Designing an antibody Fv against small ribosomal subunit protein uS17

Target sequence: MRAVVVGNEVIEPPQKEDCGDKKCPFHGDVTVRGQLMVGRVVSDRMQRTVVVAREAARYVPKYKRYMRVTYKIHAHNPPCVNAHAGDVVLLGETRKLAKTVNFVVLKVIKKAKEGEQ

Starting design, numbered sequentially along each chain: VH: EVQLQESGPSLVKPSQTLSLTCSVTGDSITSGYWSWIRKFPGNKLEYMGYIYSPTRIEYHPSLKSRISITRDTSKNQYYLQLNSVTTEDTATYYCARQYFDYWGQGTSVTVSS VL: DIVLTQSPATLSVTPGDSVSLSCRASQSVLAILHWYQQKSHESPRLLIKYAYELQSGIPSRFSGSGSGTDFTLSINSVETEDFGMYFCQQSRASPITFGGGTKLEIK

Folding the sequences together gives this model.
């Protein structure tokens, strides 16, 4: 297993034990490259995949102003990270891991409220 | 656990080169980012730069022309050189592991004639 | 460079008070903002990573919040060992920068 080094960040593996996931950036064959993202998990219903929402501003030239938009990203969710709906997560850009998946969850930076176990 | 210790001169004359050593125990300097940070009189912190590998080094733009960060993996040490110092470089210098979860104790450096 | 502006510069409180320290970034740092404590004659100590993540060994009275440009470090029921300097630091963009600090002192 190994730490993920990307940009200015070094992210340690969440566990020493091999999680058995070949798409895991810590224990598997996946390299994290380039872009980092932060967002909130809005769906964890799929196996080892989460949907993460983030907001961005998009300039609309016709109205000469920015509009707030919500983007959804499908990200691989390694079992050693095991993010759940409501969590705020750090994502790293990867190669295409599945048809719509080119990000992986690196870290849960804020867990959903304690009453939501 | 991981320990970092700065060493070097406490007094340097203007226009000379400041050279500091960070000695690391409990972790390998080939794993992760290893940084230099300084604290000026008045409690202002400045991130000076890091070394990850001989080809992956980052310097603060204001220092780029006169700073050098290097390492010796056989001694598990990394180094700071700051050329052409002035009294404005008077500060406490820290080495730190990137995560900034482990810092050295700091070494006070005064630049004066 | 991303400028981090901390306010207030000094905060005088009585032990037992709850306080909030502000850090504002000149442009978005997402949640890649960290908080440090530095007591007199000591090295900085990491309190919180990624705006929210309380580090091991740090009391639960410390918490962090915010994203984008506005961040807060909260201390519920300040204890005597909490007095000192507090710094925010971003690593979203190069160069890495620190805020100017907030001094937490006893009234």
């Amino acid at each position: 297993m190994r730490a993920v080094v990307v940009g200015n960040e070094v992210i340690e593996p969440p566990q020493k034990e091999d999680c058995g996931d070949k798409k895991c950036p810590f224990h598997g064959d996946v390299t994290v490259r380039g872009q980092l993202m932060v967002g909130r998990v809005v769906s964890d219903r799929m196996q080892r995949t989460v949907v993460v929402a983030r907001e961005a501003a998009r300039y609309v030239p016709k109205y000469k102003r920015y509009m707030r938009v919500t983007y959804k990203i499908h990200a691989h969710n390694p079992p050693c990270v095991n993010a759940h709906a409501g969590d705020v997560v750090l994502l790293g850009e990867t190669r295409k891991l599945a048809k719509t998946v080119n990000f992986v969850v690196l870290k849960v930076i804020k867990k959903a409220k304690e009453g939501e176990q | 656990e991981v320990q970092l210790q700065e060493s070097g001169p406490s007094l340097v004359k203007p226009s000379q080169t400041l050279s500091l050593t960070c000695s690391v125990t409990g972790d390998s300097i080939t794993s992760g980012y290893w940084s230099w940070i300084r604290k000026f009189p008045g409690n202002k912190l400045e991130y000076m730069g890091y070394i990850y590998s001989p080809t992956r080094i980052e310097y603060h733009p204001s220092l780029k022309s006169r700073i050098s960060i290097t390492r010796d993996t056989s001694k598990n040490q990394y180094y700071l050189q700051l050329n052409s110092v002035t009294t404005e470089d008077t500060a406490t210098y820290y080495c730190a592991r990137q995560y900034f979860d482990y810092w050295g104790q700091g070494t006070s450096v005064t630049v004066s004639s | 460079d991303i400028v981090l502006t901390q306010s207030p510069a000094t905060l005088s409180v009585t032990p037992g008070d709850s306080v909030s320290l502000s850090c504002r970034a000149s442009q978005s740092v997402l949640a890649i903002l960290h908080w440090y404590q530095q007591k007199s004659h000591e090295s900085p100590r990491l309190l919180i990573k990624y705006a929210y993540e309380l580090q091991s060994g740090i009391p639960s009275r410390f918490s962090g919040s915010g994203s984008g440009t506005d961040f807060t470090l909260s201390i519920n029921s300040v204890e005597t060992e909490d007095f000192g300097m507090y710094f925010c630091q971003q690593s979203r963009a190069s160069p890495i920068t620190f805020g100017g600090g907030t001094k937490l002192e006893i009234k």

All structures and outcomes here are computed predictions, with nothing measured in the laboratory.

1. Given light-chain Ser94Ala, the variant is expected to bind less well than the working design, initially the starting sequence. Alanine lacks the CDR-L3 hydroxyl that hydrogen-bonds to target Asn8, and light-chain Ser91 also loses its backbone bond to that residue. Ser94 stays.

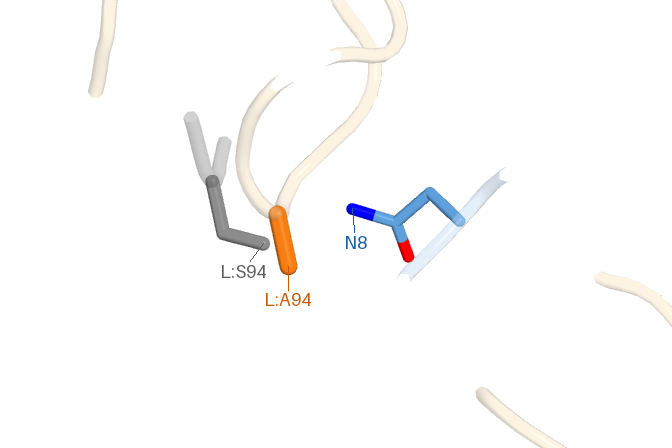
Light-chain Ser94Ala beside target Asn8, with the old side chain gray, the new one orange and the target blue. In every panel, a dashed line is a polar contact in that particular model; the text follows the consensus of the predictions, so the two can differ.

2. The heavy-chain Tyr50Ser + Tyr52Lys variant is predicted to associate about as readily as the working design. In CDR-H2, position 52 trades packing against target Val5 for a hydrogen bond to Asn8, while heavy-chain Tyr99 lets go of target Val10. Gains and losses apparently cancel, and neither substitution is kept.

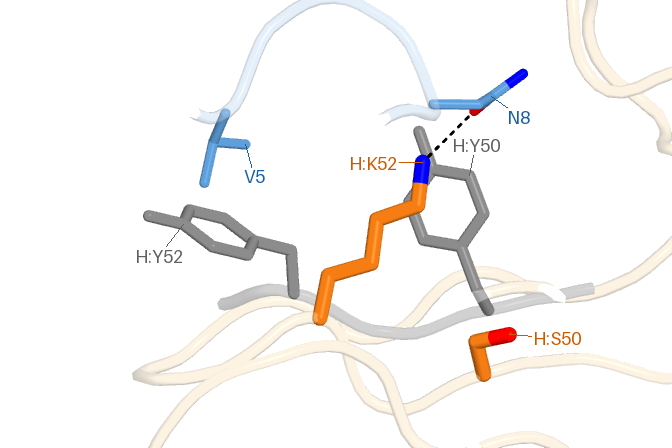
Heavy-chain Tyr50Ser + Tyr52Lys with target Val5 and Asn8.

3. Light-chain Leu30Ile leaves the modelled hold essentially unchanged. This CDR-L1 side chain still rests on target Val38 and now reaches Met37, but reshaping the hydrocarbon seems to add little. Leucine remains.

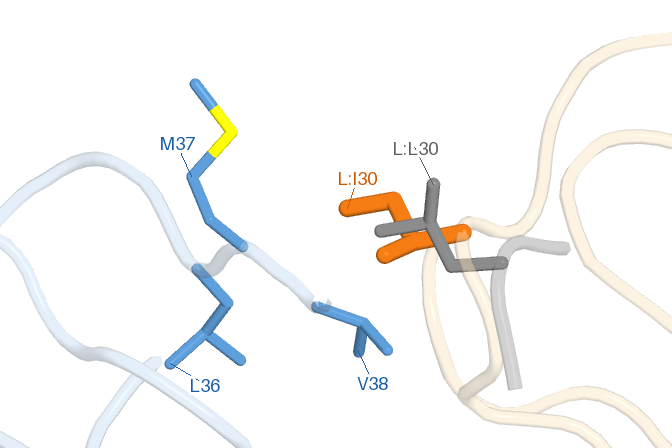
Light-chain Leu30Ile with target Leu36, Met37 and Val38.

4. With light-chain Leu30Gln, predicted binding rises. Glutamine preserves the packing on target Val38 and adds a hydrogen bond to its backbone. That polar link, which neither leucine nor isoleucine can offer, probably explains the gain. This becomes the working design.

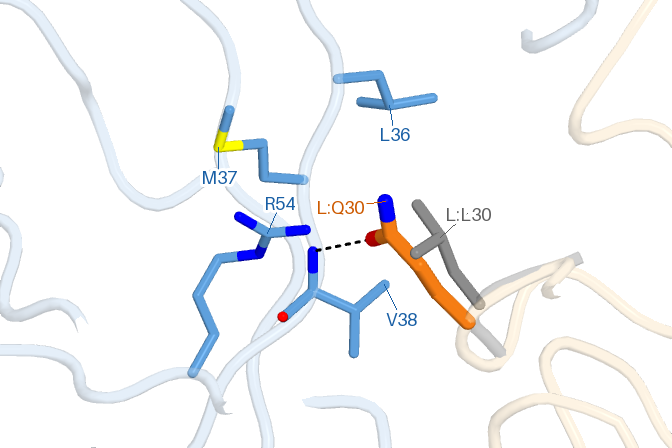
Light-chain Leu30Gln with target Leu36, Met37, Val38 and Arg54.

5. Heavy-chain Tyr52His + Tyr99Phe with light-chain Glu53Lys greatly hinders predicted binding. No reliable bound arrangement emerges, so the new contacts are unknown. The tyrosines had covered target Val5, Glu9 and Val10, and Glu53 had formed a salt bridge with target Lys107. Charge repulsion there is plausible but unproven. The variant is discarded.

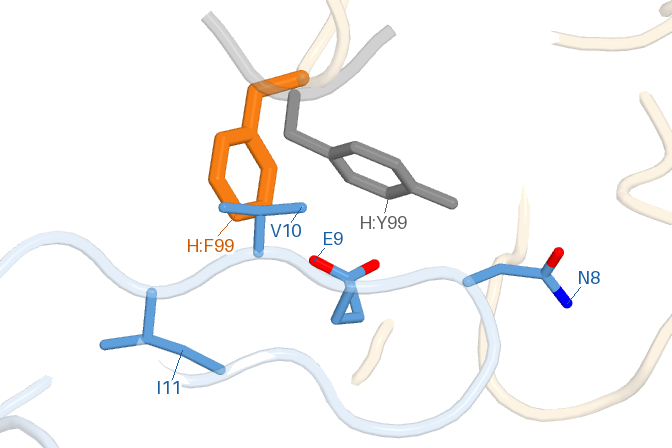
Heavy-chain Tyr99Phe with target Asn8, Glu9, Val10 and Ile11.

6. Given heavy-chain Tyr33Arg + Glu58Gln, the variant should roughly equal the working design in predicted binding. In CDR-H1, arginine keeps the tyrosine's contacts with target Gly7 and Val10 and exchanges Val5 for Asn8, suggesting that a ring is dispensable. Position 58 only grazes Asn8 either way. Neither is retained.

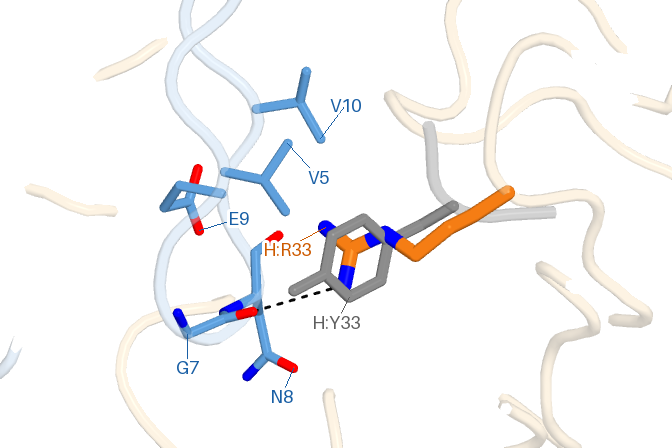
Heavy-chain Tyr33Arg with target Val5 and Gly7 through Val10.

7. The variant combining heavy-chain Tyr33Leu with light-chain Arg92Gln is predicted to associate more readily. Leu33 keeps only the packing on target Val10, and position 92 remains peripheral. New hydrogen bonds appear elsewhere: light-chain Gln30 reaches target Arg54 and the Leu36 backbone, and light-chain His34 reaches target Glu9. The benefit may therefore be indirect, and neither substitution can be credited alone. Both enter the working design.

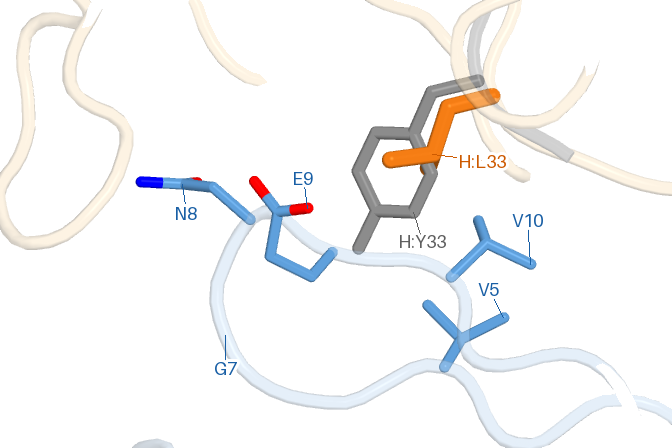
Heavy-chain Tyr33Leu with target Val5 and Gly7 through Val10.

8. Light-chain Ala93Ser makes the computed hold neither tighter nor looser. Both residues merely brush target Asn8, and the added hydroxyl finds no partner on the target. Alanine stays.

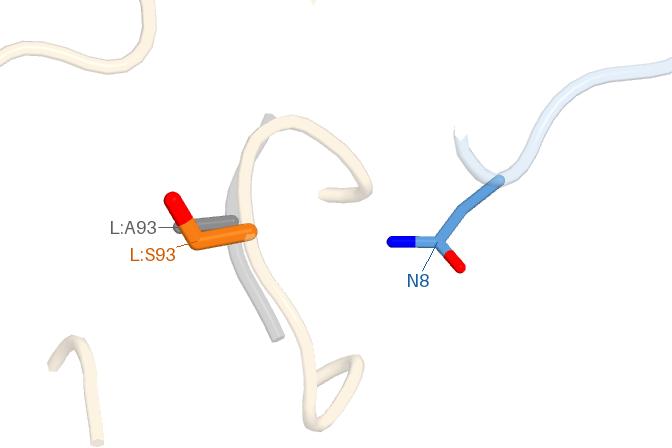
Light-chain Ala93Ser with target Asn8.

9. With heavy-chain Leu33Phe + Tyr99Pro and light-chain Ala93Ser, predicted binding stays about level. Phe33 spans target Val5 and Val10, perhaps compensating for proline's scant contact with Val10 in CDR-H3. Heavy-chain Tyr52 leaves Val5, and heavy-chain Arg56 loses its bond to the target Gly7 backbone. Nothing is carried forward.

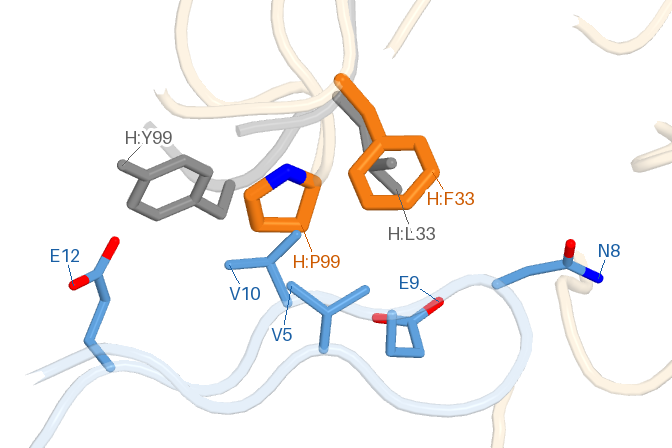
Heavy-chain Leu33Phe + Tyr99Pro with target Val5, Asn8, Glu9, Val10 and Glu12.

10. Heavy-chain Arg56Gly + Gln98Asn with light-chain Gln30Thr severely impairs predicted binding. Asn98 gains packing on target Val10, but Gly56 cannot reach Gly7. Threonine, probably too short, gives up glutamine's hydrogen bonds to target Arg54 and the Leu36 and Val38 backbone. The working design stands.

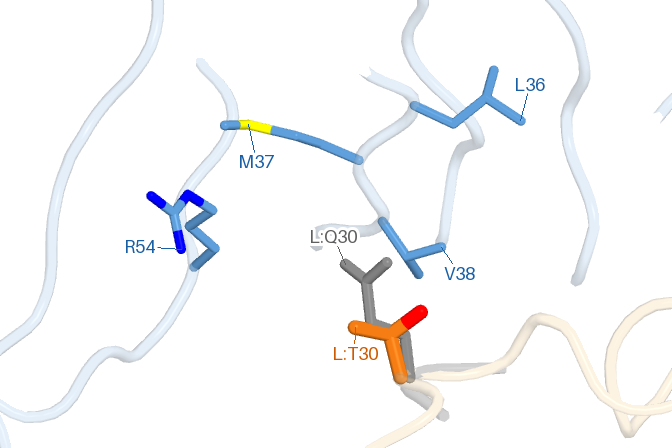
Light-chain Gln30Thr with target Leu36, Met37, Val38 and Arg54.

11. Given light-chain Ile32Leu + Lys49Tyr + Tyr52Phe, the variant is expected to bind far less well. Position 32 keeps target Leu36 but loses Glu9 and Val38. Framework Tyr49 meets target Ile109, while position 52 moves from Ile109 and Lys110 to Val38. The whole binder shifts, disturbing heavy-chain contacts too, so even conservative-looking substitutions may jointly upset the fit. All are dropped.

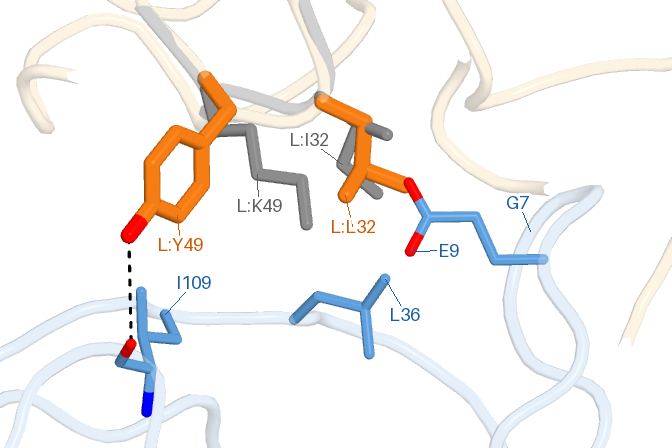
Light-chain Ile32Leu + Lys49Tyr with target Gly7, Glu9, Leu36 and Ile109, the old binder overlaid on the new pose.

12. The variant with heavy-chain Leu33Phe and light-chain His34Leu is predicted to associate much less readily. Leu34 cannot reproduce histidine's hydrogen bond to target Glu9, and light-chain Gln30 loses its backbone partners. Phe33 again covers target Val5 and Val10 and was tolerated in variant 9, making His34Leu the likelier cause. Neither is kept.

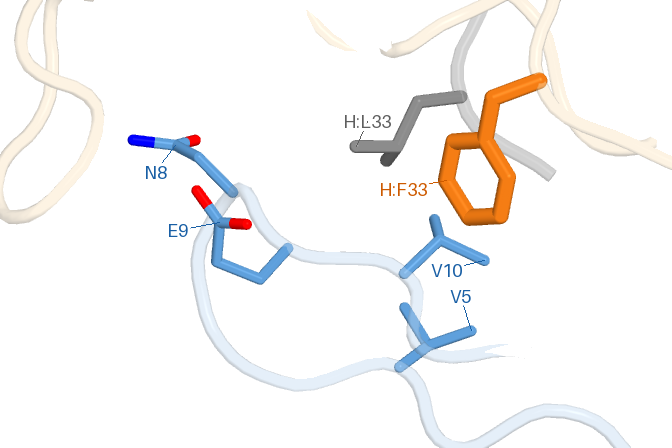
Heavy-chain Leu33Phe with target Val5, Asn8, Glu9 and Val10.

13. Heavy-chain Ser31Asn + Gln98Asn leaves the modelled hold much as it was. Position 31 makes no lasting contact, Asn98 packs against target Val10, and heavy-chain Arg56 releases Gly7. Since Asn98 and that lost bond are tolerated here, Gln30Thr becomes the main suspect in variant 10. The working design is unchanged.

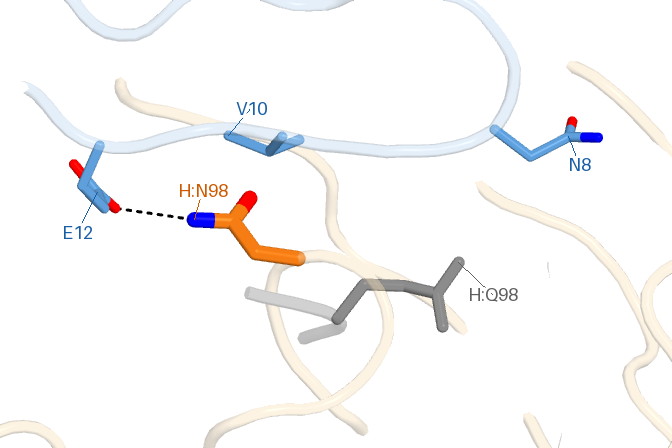
Heavy-chain Gln98Asn with target Asn8, Val10 and Glu12.

14. With light-chain Glu53Met + Ser91Glu + Ser94Thr, predicted binding drops sharply, and the model finds no dependable placement. The original residues supplied the salt bridge to target Lys107 and hydrogen bonds to Asn8 and Glu9. Glu91 might also repel target Glu9, but the causes cannot be separated. The variant is set aside.

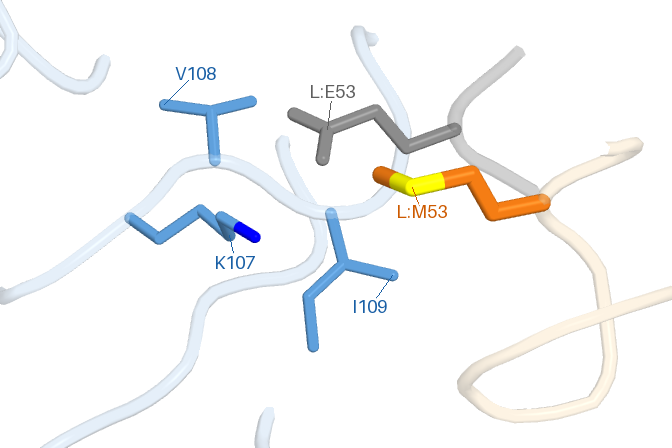
Light-chain Glu53Met with target Lys107, Val108 and Ile109.

15. For this binder, heavy-chain Tyr50Asp + Phe100Tyr hinders predicted binding. Position 50 loses only glancing contact with target Gly7 and Asn8, while Tyr100 newly packs against and hydrogen-bonds to Glu12. These contacts do not explain the decline, and neither substitution is adopted.

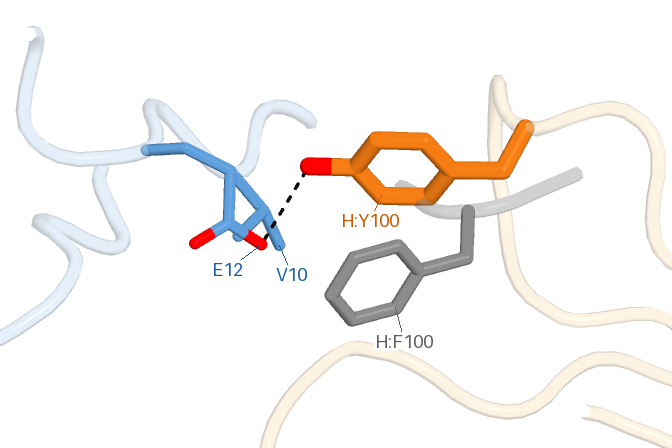
Heavy-chain Phe100Tyr with target Val10 and Glu12.

16. Given heavy-chain Gln98Asn + Tyr99Arg + Phe100Pro, the variant is expected to surpass the working design in binding. Where tyrosine packed on target Val10, Arg99 hydrogen-bonds to its backbone and forms a salt bridge with Glu9. Asn98 now supplies Val10 packing, and Pro100, like phenylalanine, makes no lasting contact. Light-chain Lys49 comes near the similarly charged target Lys107. Charge pairing with Glu9 is a plausible source of the gain, although proline may also shape CDR-H3. All three join the working design.

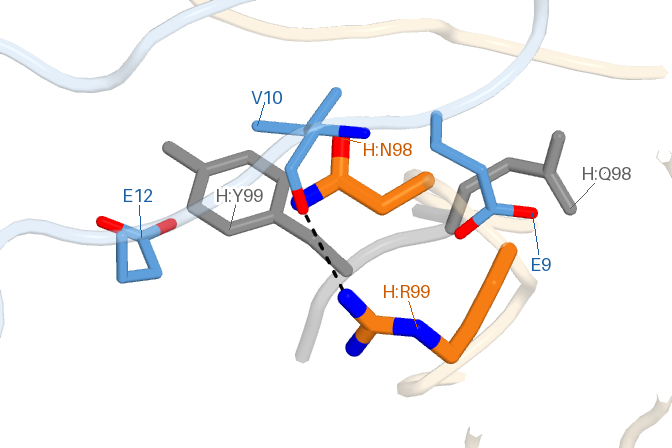
Heavy-chain Gln98Asn + Tyr99Arg with target Glu9, Val10 and Glu12, the old binder overlaid on the new pose.

17. The light-chain Tyr50Ile + Ser91Tyr variant is predicted to associate far less readily. In CDR-L2, Tyr50 hydrogen-bonded to target Glu9 and lay across Leu90, Lys107 and Ile109, whereas isoleucine retains only Ile109. Tyr91 replaces hydrogen bonds to target Asn8 and Glu9 with packing on Glu9 and Leu36. Crowding a carboxylate while removing its partners is probably costly. Both are rejected.

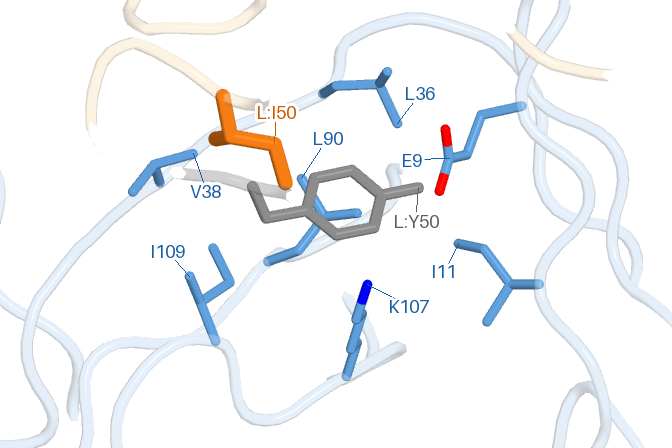
Light-chain Tyr50Ile with target Glu9, Ile11, Leu36, Val38, Leu90, Lys107 and Ile109.

Variant 16 is the best overall, with a confidently modelled interface and much better predicted binding than the start. It carries heavy-chain Tyr33Leu + Gln98Asn + Tyr99Arg + Phe100Pro and light-chain Leu30Gln + Arg92Gln.

Final design: VH: EVQLQESGPSLVKPSQTLSLTCSVTGDSITSGLWSWIRKFPGNKLEYMGYIYSPTRIEYHPSLKSRISITRDTSKNQYYLQLNSVTTEDTATYYCARNRPDYWGQGTSVTVSS VL: DIVLTQSPATLSVTPGDSVSLSCRASQSVQAILHWYQQKSHESPRLLIKYAYELQSGIPSRFSGSGSGTDFTLSINSVETEDFGMYFCQQSQASPITFGGGTKLEIK

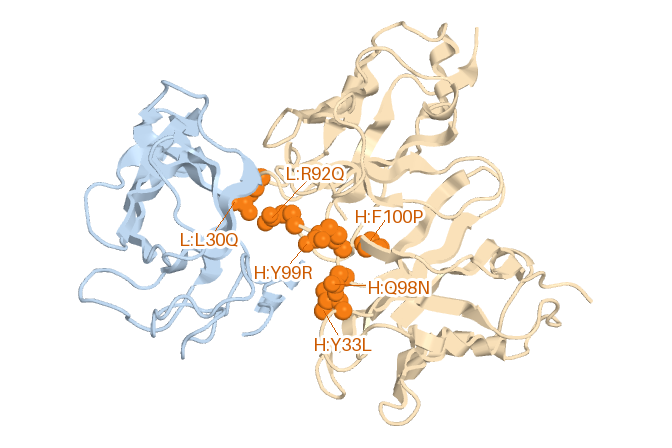
The final complex, with the target pale blue, the binder pale orange and side chains differing from the start as orange spheres.

The predictions favor a binder that surrounds target Asn8 and Glu9 with polar partners. Asn8 takes hydrogen bonds from light-chain Ser94, the light-chain Ser91 backbone and heavy-chain Tyr50. Glu9 takes them from light-chain His34, Tyr50 and Ser91, with heavy-chain Arg99 supplying a positive charge. Along target Leu36 to Val38, the favored partner is a long amide, light-chain Gln30, that both packs and bonds to the backbone. Around target Leu90, Lys107 and Ile109, the favored arrangement is the broad ring of light-chain Tyr50, supported by light-chain Tyr52 and the acidic Glu53. Heavy-chain position 33, over target Val10, is more forgiving and accepts aliphatic, aromatic or basic side chains.

The predictions argue against removing the light-chain Ser94 hydroxyl. With less certainty, because the substitutions came in groups, they also disfavor shortening light-chain Gln30, replacing the light-chain partners of Glu9 with hydrophobic, bulky or acidic residues, giving up the salt bridge to Lys107, and altering light-chain positions 32, 49 and 52 together.